Nanobody variants against a bacterial MazG protein

The site on this bacterial protein, which contains a putative MazG NTP pyrophosphohydrolase catalytic core domain, posed a mixed chemical problem. Its helices and loops placed hydrophobic side chains among acidic and basic ones, so a binder had to cover nonpolar surface without burying charges unpaired. All structures and binding effects described here were computed, not measured.

Target sequence: MTNTEELIAEGLTAFTLMAHNNSRAAGWYSDLETGEALDRNVPEMMALIHSEISEALEAFRKNLKDEKLPERDGVEVELADAMIRIADLAAYLRCDIGAAVIQKMRFNKTREDHKIQNRKQGGKKF

Starting nanobody (VHH): EVQLVESGGGVVQPGGSLRLSCAASGFIISKEIMYWYRQAAGIERELIASILGSRGRYYVDSVKGRFTISRDNSENTMYLQMNSLRAEDTGLYYCAAEALSPNLGRDIIYWGQGTLVTVSS

Co-folded model of the target and the binder:
């Protein structure tokens, strides 16, 4: 891994730990009345990520500012909300998200280059 | 049975260093989020650091740059290297882990008994 890729992977994984710790401290993993651990519904957590993306889409369509952070565009805030939910879910599931992002980006670059070369070669054959 | 056993605490002067160990049994620490907490007299336990995977490390601001969390997967042991110790670092230090299955929630339910760190002249 390059120095830049290492920094990104470390930052992403630290972000997941921070987001997860914040969610637990806010009581999202415990029953507020009993203190007992709660089983989280993973499909629901994923659906809430989708809801943030839907909010970003609406903010983009209407050029909205964020209600709570009015100096920021609504798109920016909703995308940040989605990233925080993804990070919390990644830690919840014990994903090595920092390494996975870097590995996937490297794979996609190679695959995209291969597709582009095939299209160029096929077009020239005609 | 899950067990967490801390060691390495002791008395040290301000500016000194200590290395704490947390030996884990009953599960494989390389696949879990592991934590260090501390408790000063009269205060609730506070998170100070956590570790996940080979690169994921998180520190609270009061210890960042002074403390380093690490682990040795072959020994199933987590460490906390504490440098530039201050009087306010005095307290009982715990290692901790969450429930091991996502189906059992993700609250912290496994605690060691703690190792005492005293920073004084």
């Amino acid at each position: 891994m390059t120095n830049t890729e290492e920094l990104i992977a470390e930052g992403l994984t630290a972000f997941t730990l921070m987001a997860h710790n914040n969610s637990r401290a806010a009581g999202w993993y415990s029953d507020l009345e009993t203190g007992e651990a709660l089983d989280r519904n993973v499909p629901e957590m994923m659906a809430l990520i989708h809801s943030e993306i839907s909010e970003a889409l609406e903010a983009f369509r209407k050029n909205l500012k964020d209600e709570k952070l009015p100096e920021r565009d609504g798109v920016e805030v909703e995308l940040a909300d989605a990233m925080i939910r993804i990070a919390d879910l990644a830690a919840y599931l014990r994903c090595d998200i920092g390494a996975a992002v870097i590995q996937k980006m490297r794979f996609n670059k190679t695959r995209e280059d291969h597709k582009i070369q095939n299209r160029k070669q096929g077009g020239k054959k005609f | 049975e899950v067990q967490l056993v801390e060691s390495g605490g002791g008395v040290v002067q301000p500016g000194g260093s200590l290395r704490l160990s947390c030996a884990a049994s009953g599960f494989i620490i390389s696949k879990e989020i592991m934590y260090w907490y501390r408790q000063a007299a009269g205060i609730e336990r506070e998170l100070i650091a956590s570790i996940l995977g080979s690169r994921g490390r998180y520190y609270v601001d009061s210890v960042k740059g002074r403390f380093t969390i690490s682990r040795d997967n072959s020994e199933n042991t987590m460490y906390l290297q504490m440098n530039s110790l201050r009087a306010e670092d005095t307290g009982l230090y715990y290692c901790a882990a969450e429930a091991l299955s996502p189906n059992l929630g993700r609250d912290i339910i496994y605690w060691g008994q703690g190792t005492l760190v005293t920073v004084s002249s």

Numbering runs sequentially along each chain, not by an antibody scheme, and residues are the binder's unless marked as the target's. Each variant was made from and compared with the running best, initially the starting nanobody.

Combining E32K in CDR1 with L104Q in CDR3 sharply decreased predicted affinity. E32 had formed a salt bridge with target R94, while L104 had only grazed target A37. Lysine may have been repelled by the arginine, but the variant could not be placed reliably, and neither change was tested alone.

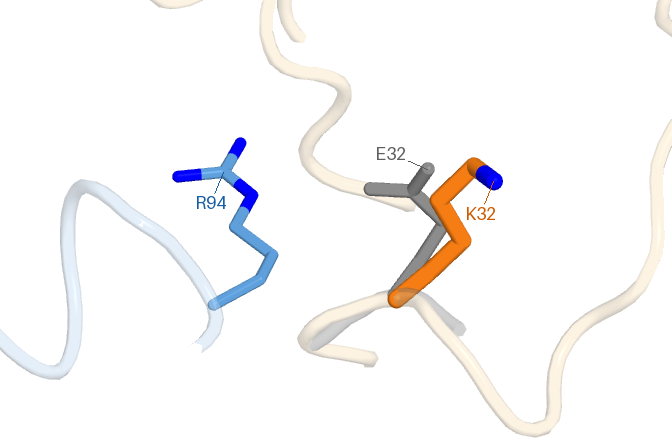
E32K beside target R94, with the old side chain in gray, the new one in orange and the target in blue. Each close-up shows one of several predicted models, with close polar atoms joined by dashes; the text follows the consensus of the predictions, so the two can differ.

L52K in CDR2 was predicted to be strongly deleterious. The leucine had rested against target L17, and with lysine no dependable binding mode emerged. Burying a charge against this nonpolar patch was probably too costly.

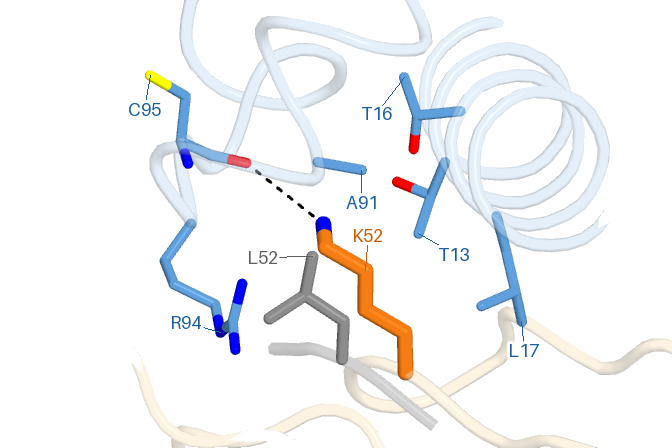
L52K among target T13, T16, L17, A91, R94 and C95.

E32A left predicted affinity essentially unchanged. Alanine gave up the salt bridge to target R94, but that arginine gained packing from L52 and backbone hydrogen bonds with K31 and E98. These may have offset the missing bridge and some contacts lost by I33 and R106.

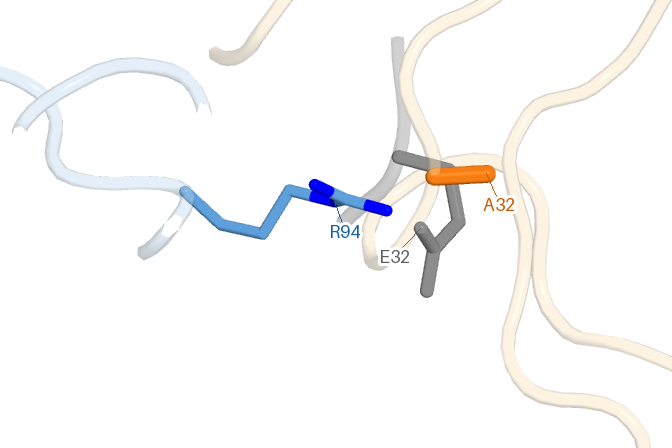
E32A next to target R94.

G56S in CDR2 with R106L in CDR3 was predicted to be neutral. Serine packed against target T13 and L17, which glycine had hardly reached. R106 had contacted target H20, Y29, Y92 and R94, whereas leucine lay against target D39. Relief of the repulsion between R106 and target R94 may have balanced the lost contacts.

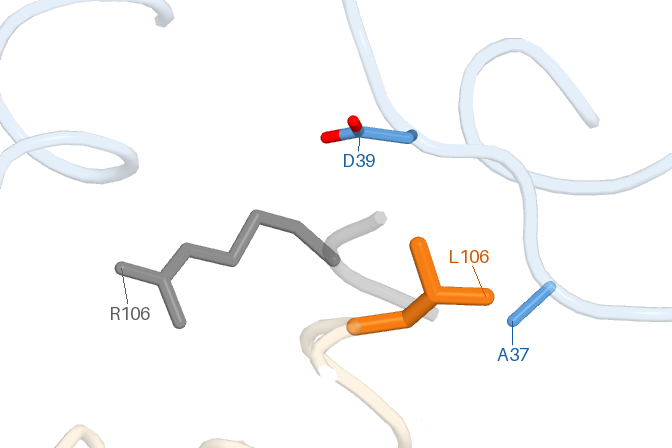
R106L near target A37 and D39, with the old binder overlaid on the new pose.

With K31R in CDR1, predicted affinity stayed about the same. Lysine and arginine both only brushed target R94, so the change preserved the charge at a position with little direct involvement.

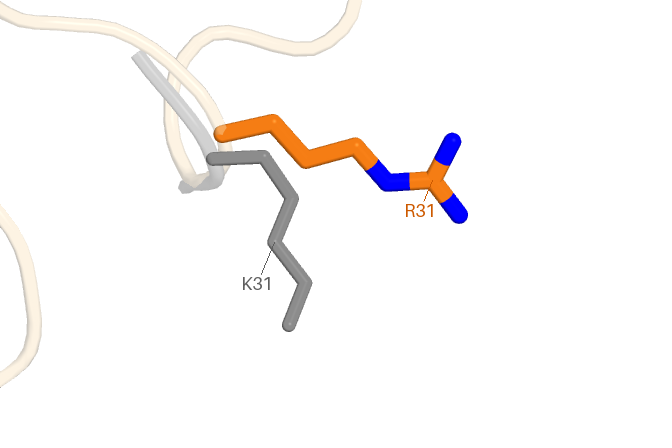
K31R, with no target residue near enough to draw.

Y35N in CDR1 with D107A in CDR3 increased predicted affinity, and this variant became the running best. Y35 lost its packing and hydrogen bond with target R24, and D107 its hydrogen bond to target S30, leaving only faint contacts at both positions. Elsewhere, S50 gained packing against target L17 and a hydrogen bond to target N21, and R55 reached target A9. R106 now formed a salt bridge with target D39, a better electrostatic partner than its former neighbor, target R94. This rearrangement may explain the gain, which could not be assigned to either change.

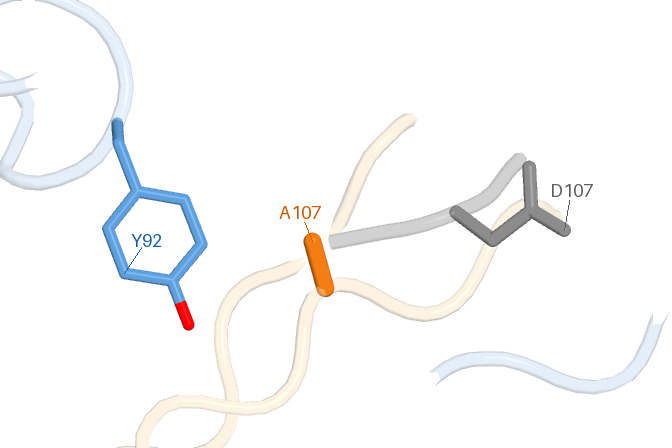
D107A near target Y92, with the old binder overlaid on the new pose.

L100V in CDR3 was predicted to be neutral. The shorter valine lost leucine's packing against target Y92, and a backbone hydrogen bond between G105 and that tyrosine also disappeared. Both contacts appeared dispensable.

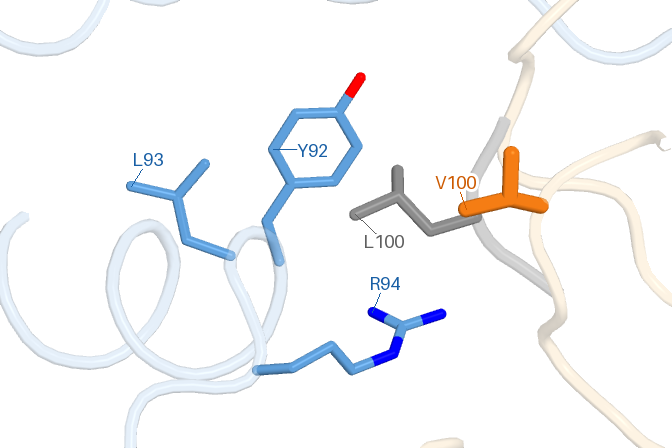
L100V beside target Y92, L93 and R94.

R55E in CDR2 together with R106N greatly decreased predicted affinity. R55 had lain against target M1, A9 and E10 and paired with target E6, while R106 had paired with target D39. No reliable complex was obtained, plausibly because both salt bridges were removed and a negative charge was brought toward acidic residues.

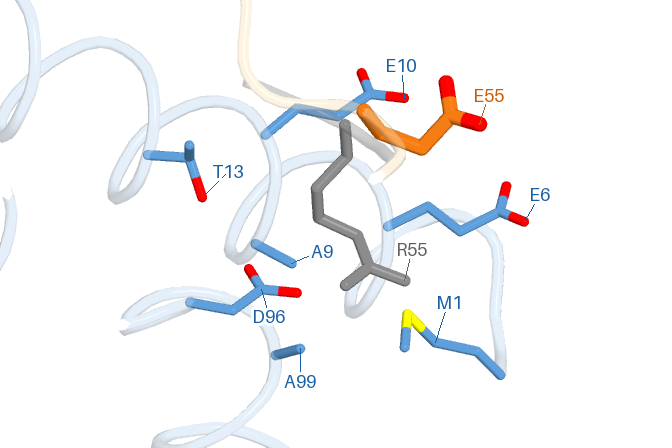
R55E with nearby target residues, including E6, A9, E10 and D96.

R55G was predicted to be deleterious. Glycine kept neither the arginine's packing nor its salt bridge to target E6. Neighboring S54 picked up a hydrogen bond and packing with target D96, apparently too little to compensate.

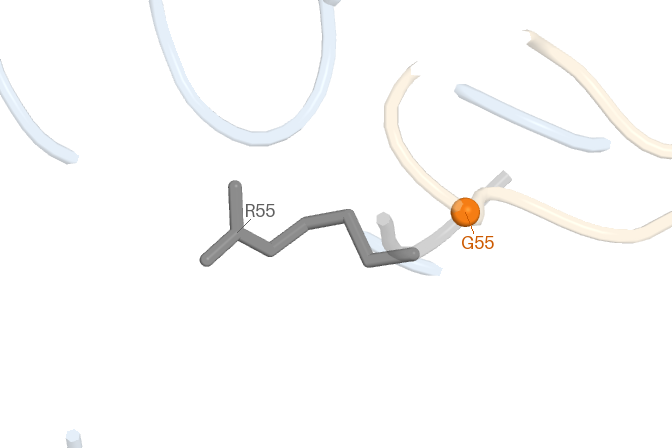
R55G, with the old binder overlaid on the new pose and no target residue near enough to draw.

L100T made no appreciable difference to predicted affinity. Like valine, threonine lost contact with target Y92, while I108 gained packing against target A37. The similar results for polar and nonpolar replacements suggested that little depended on this side chain.

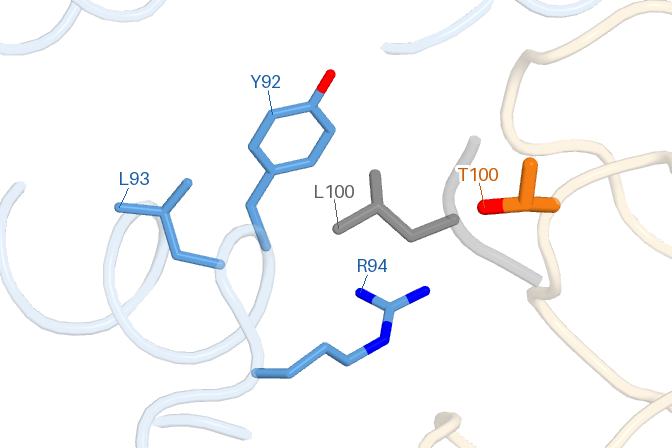
L100T beside target Y92, L93 and R94.

I33T in CDR1 with R106Y was predicted to be highly deleterious. I33 had nestled against target L17, A91 and R94, and R106 against target A37 and D39. Threonine offered less nonpolar surface and tyrosine could not form a salt bridge, so either might have contributed, but the modelled complex was too uncertain to show new contacts.

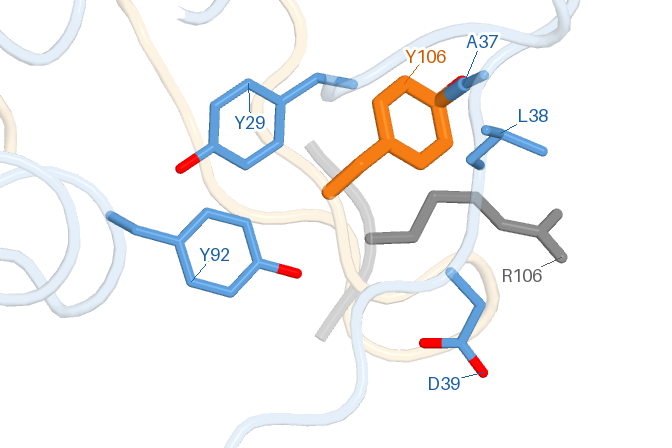
R106Y among target Y29, A37, L38, D39 and Y92.

With E98D and R106S, both in CDR3, predicted affinity decreased. Aspartate kept the salt bridges to target R24 and R94 and the hydrogen bond to target H20, but no longer packed against that histidine. Serine replaced the salt bridge to target D39 with hydrogen bonds, and R55 lost packing against target A9 and E10. The shorter side chains seemed to preserve polar partners at the price of a looser fit.

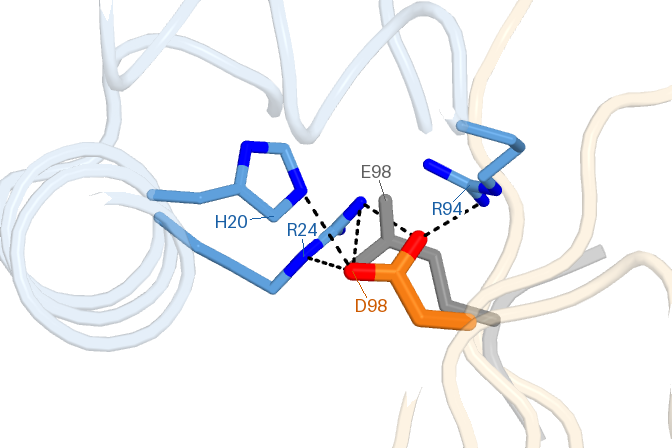
E98D with target H20, R24 and R94.

Pairing I33Y with R55D brought a large decrease in predicted affinity, and no trustworthy placement was found. Tyrosine may have crowded the space that isoleucine filled between target L17, A91 and R94. Aspartate, meanwhile, put a negative charge where arginine had paired with target E6.

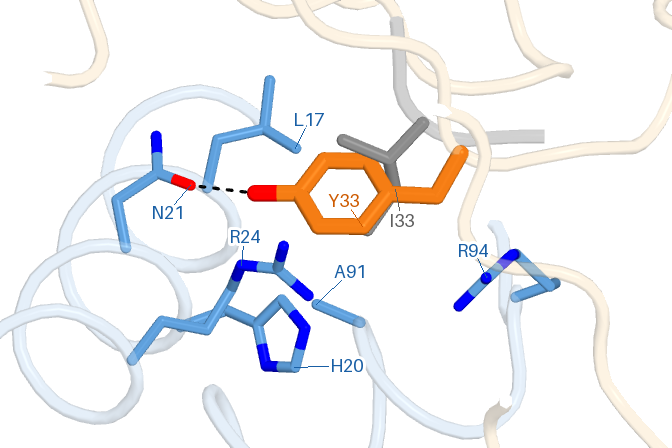
I33Y among target L17, H20, N21, R24, A91 and R94.

R55E alone was predicted to be deleterious. Like glycine, glutamate made no lasting contact, while S54 hydrogen-bonded to target D96. Loss of the arginine's interactions could therefore explain both results without invoking repulsion. The decrease was smaller than for R55E with R106N, suggesting that R106N had carried its own cost.

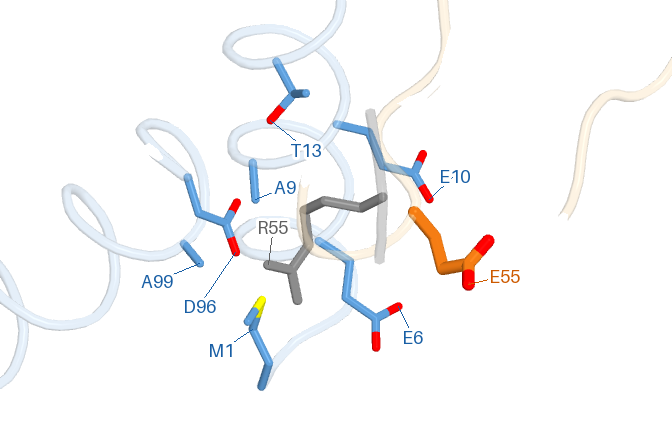
R55E as a single change, near target E6, A9, E10 and D96.

For I33W with L100V, predicted affinity decreased steeply, and the complex could not be modelled with confidence. Since L100V alone had been neutral, tryptophan was the likely cause. Its rings were probably too bulky for isoleucine's place against target L17, A91 and R94.

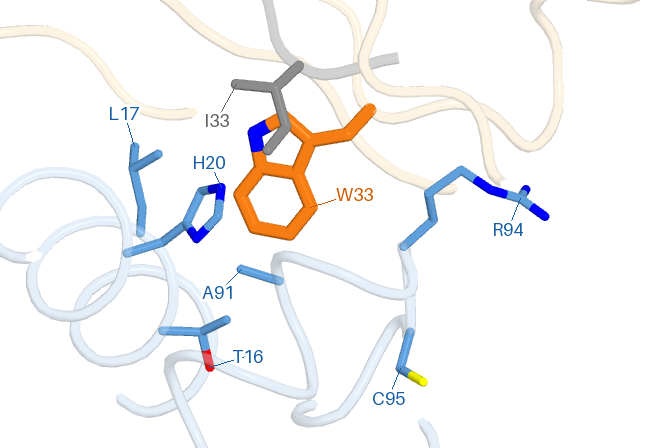
I33W among target T16, L17, H20, A91, R94 and C95.

N35Y, which restored the starting tyrosine, together with A99I in CDR3 was predicted to be strongly beneficial, and this variant became the running best. Asparagine had grazed target N21 and R24, and tyrosine similarly grazed target H20 and R24. Position 99 remained in marginal contact with target R94, and L104 replaced G105 in a backbone hydrogen bond to target Y92. These small shifts did not explain so large a gain or reveal which change produced it.

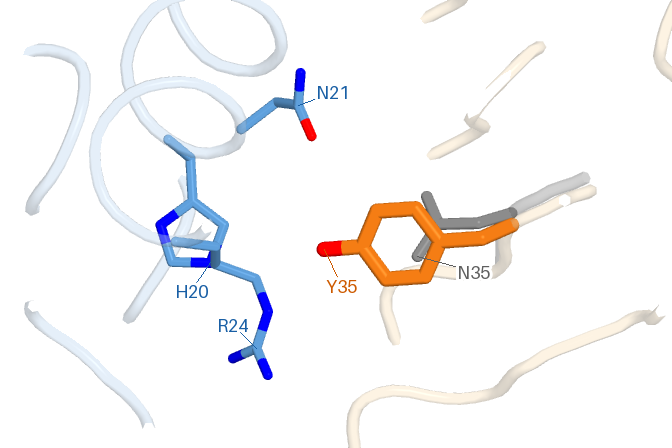
N35Y beside target H20, N21 and R24.

G105T in CDR3 increased predicted affinity and was carried forward. Glycine and threonine made the same backbone-to-backbone hydrogen bond with target R40, so no new contact accounted for the gain. Threonine, being less flexible, may have helped hold the loop in its bound shape.

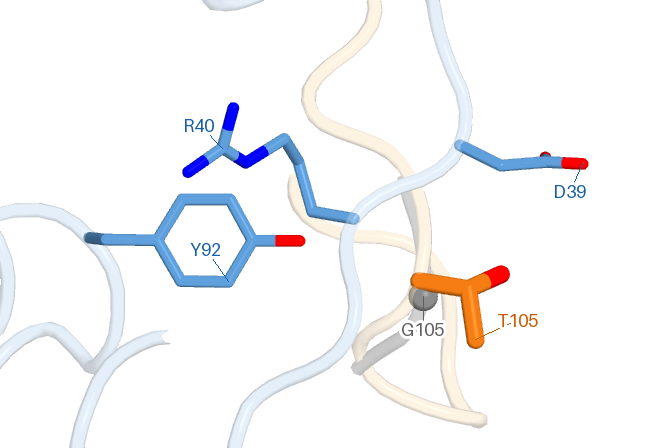
G105T near target D39, R40 and Y92.

The best design overall carried A99I, G105T and D107A, and its predicted affinity was far higher than that of the starting nanobody. Its interface was modelled with confidence.

Final sequence: EVQLVESGGGVVQPGGSLRLSCAASGFIISKEIMYWYRQAAGIERELIASILGSRGRYYVDSVKGRFTISRDNSENTMYLQMNSLRAEDTGLYYCAAEILSPNLTRAIIYWGQGTLVTVSS

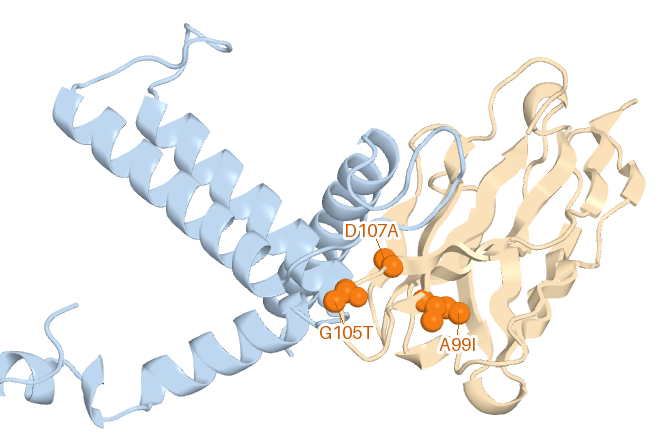
The final complex, with the target in pale blue, the binder in pale orange and side chains that differ from the start as orange spheres.

Taken together, the predictions favored medium-sized hydrophobic side chains, I33 and L52, over the patch formed by target L17, A91 and R94. In the final model, aromatic Y58 extended this cover onto target M18, and Y35 and framework Y37 hydrogen-bonded to target R24. Around that center, long side chains of complementary charge were favored: R55 toward target E6 and D96, E98 between target H20, R24 and R94, and R106 toward target D39, although the last two were only changed in pairs. CDR3 fared best with threonine at 105, alongside I99 and A107, whose separate contributions remained unknown. Positions 31 and 100 tolerated the replacements tried, and position 32 tolerated alanine. The predictions argued against lysine at 52 and loss of the arginine at 55. With less certainty, because the evidence came from paired changes, they also disfavored bulky aromatic or polar residues at 33, a positive charge at 32, and shortening the side chains at 98 and 106 together.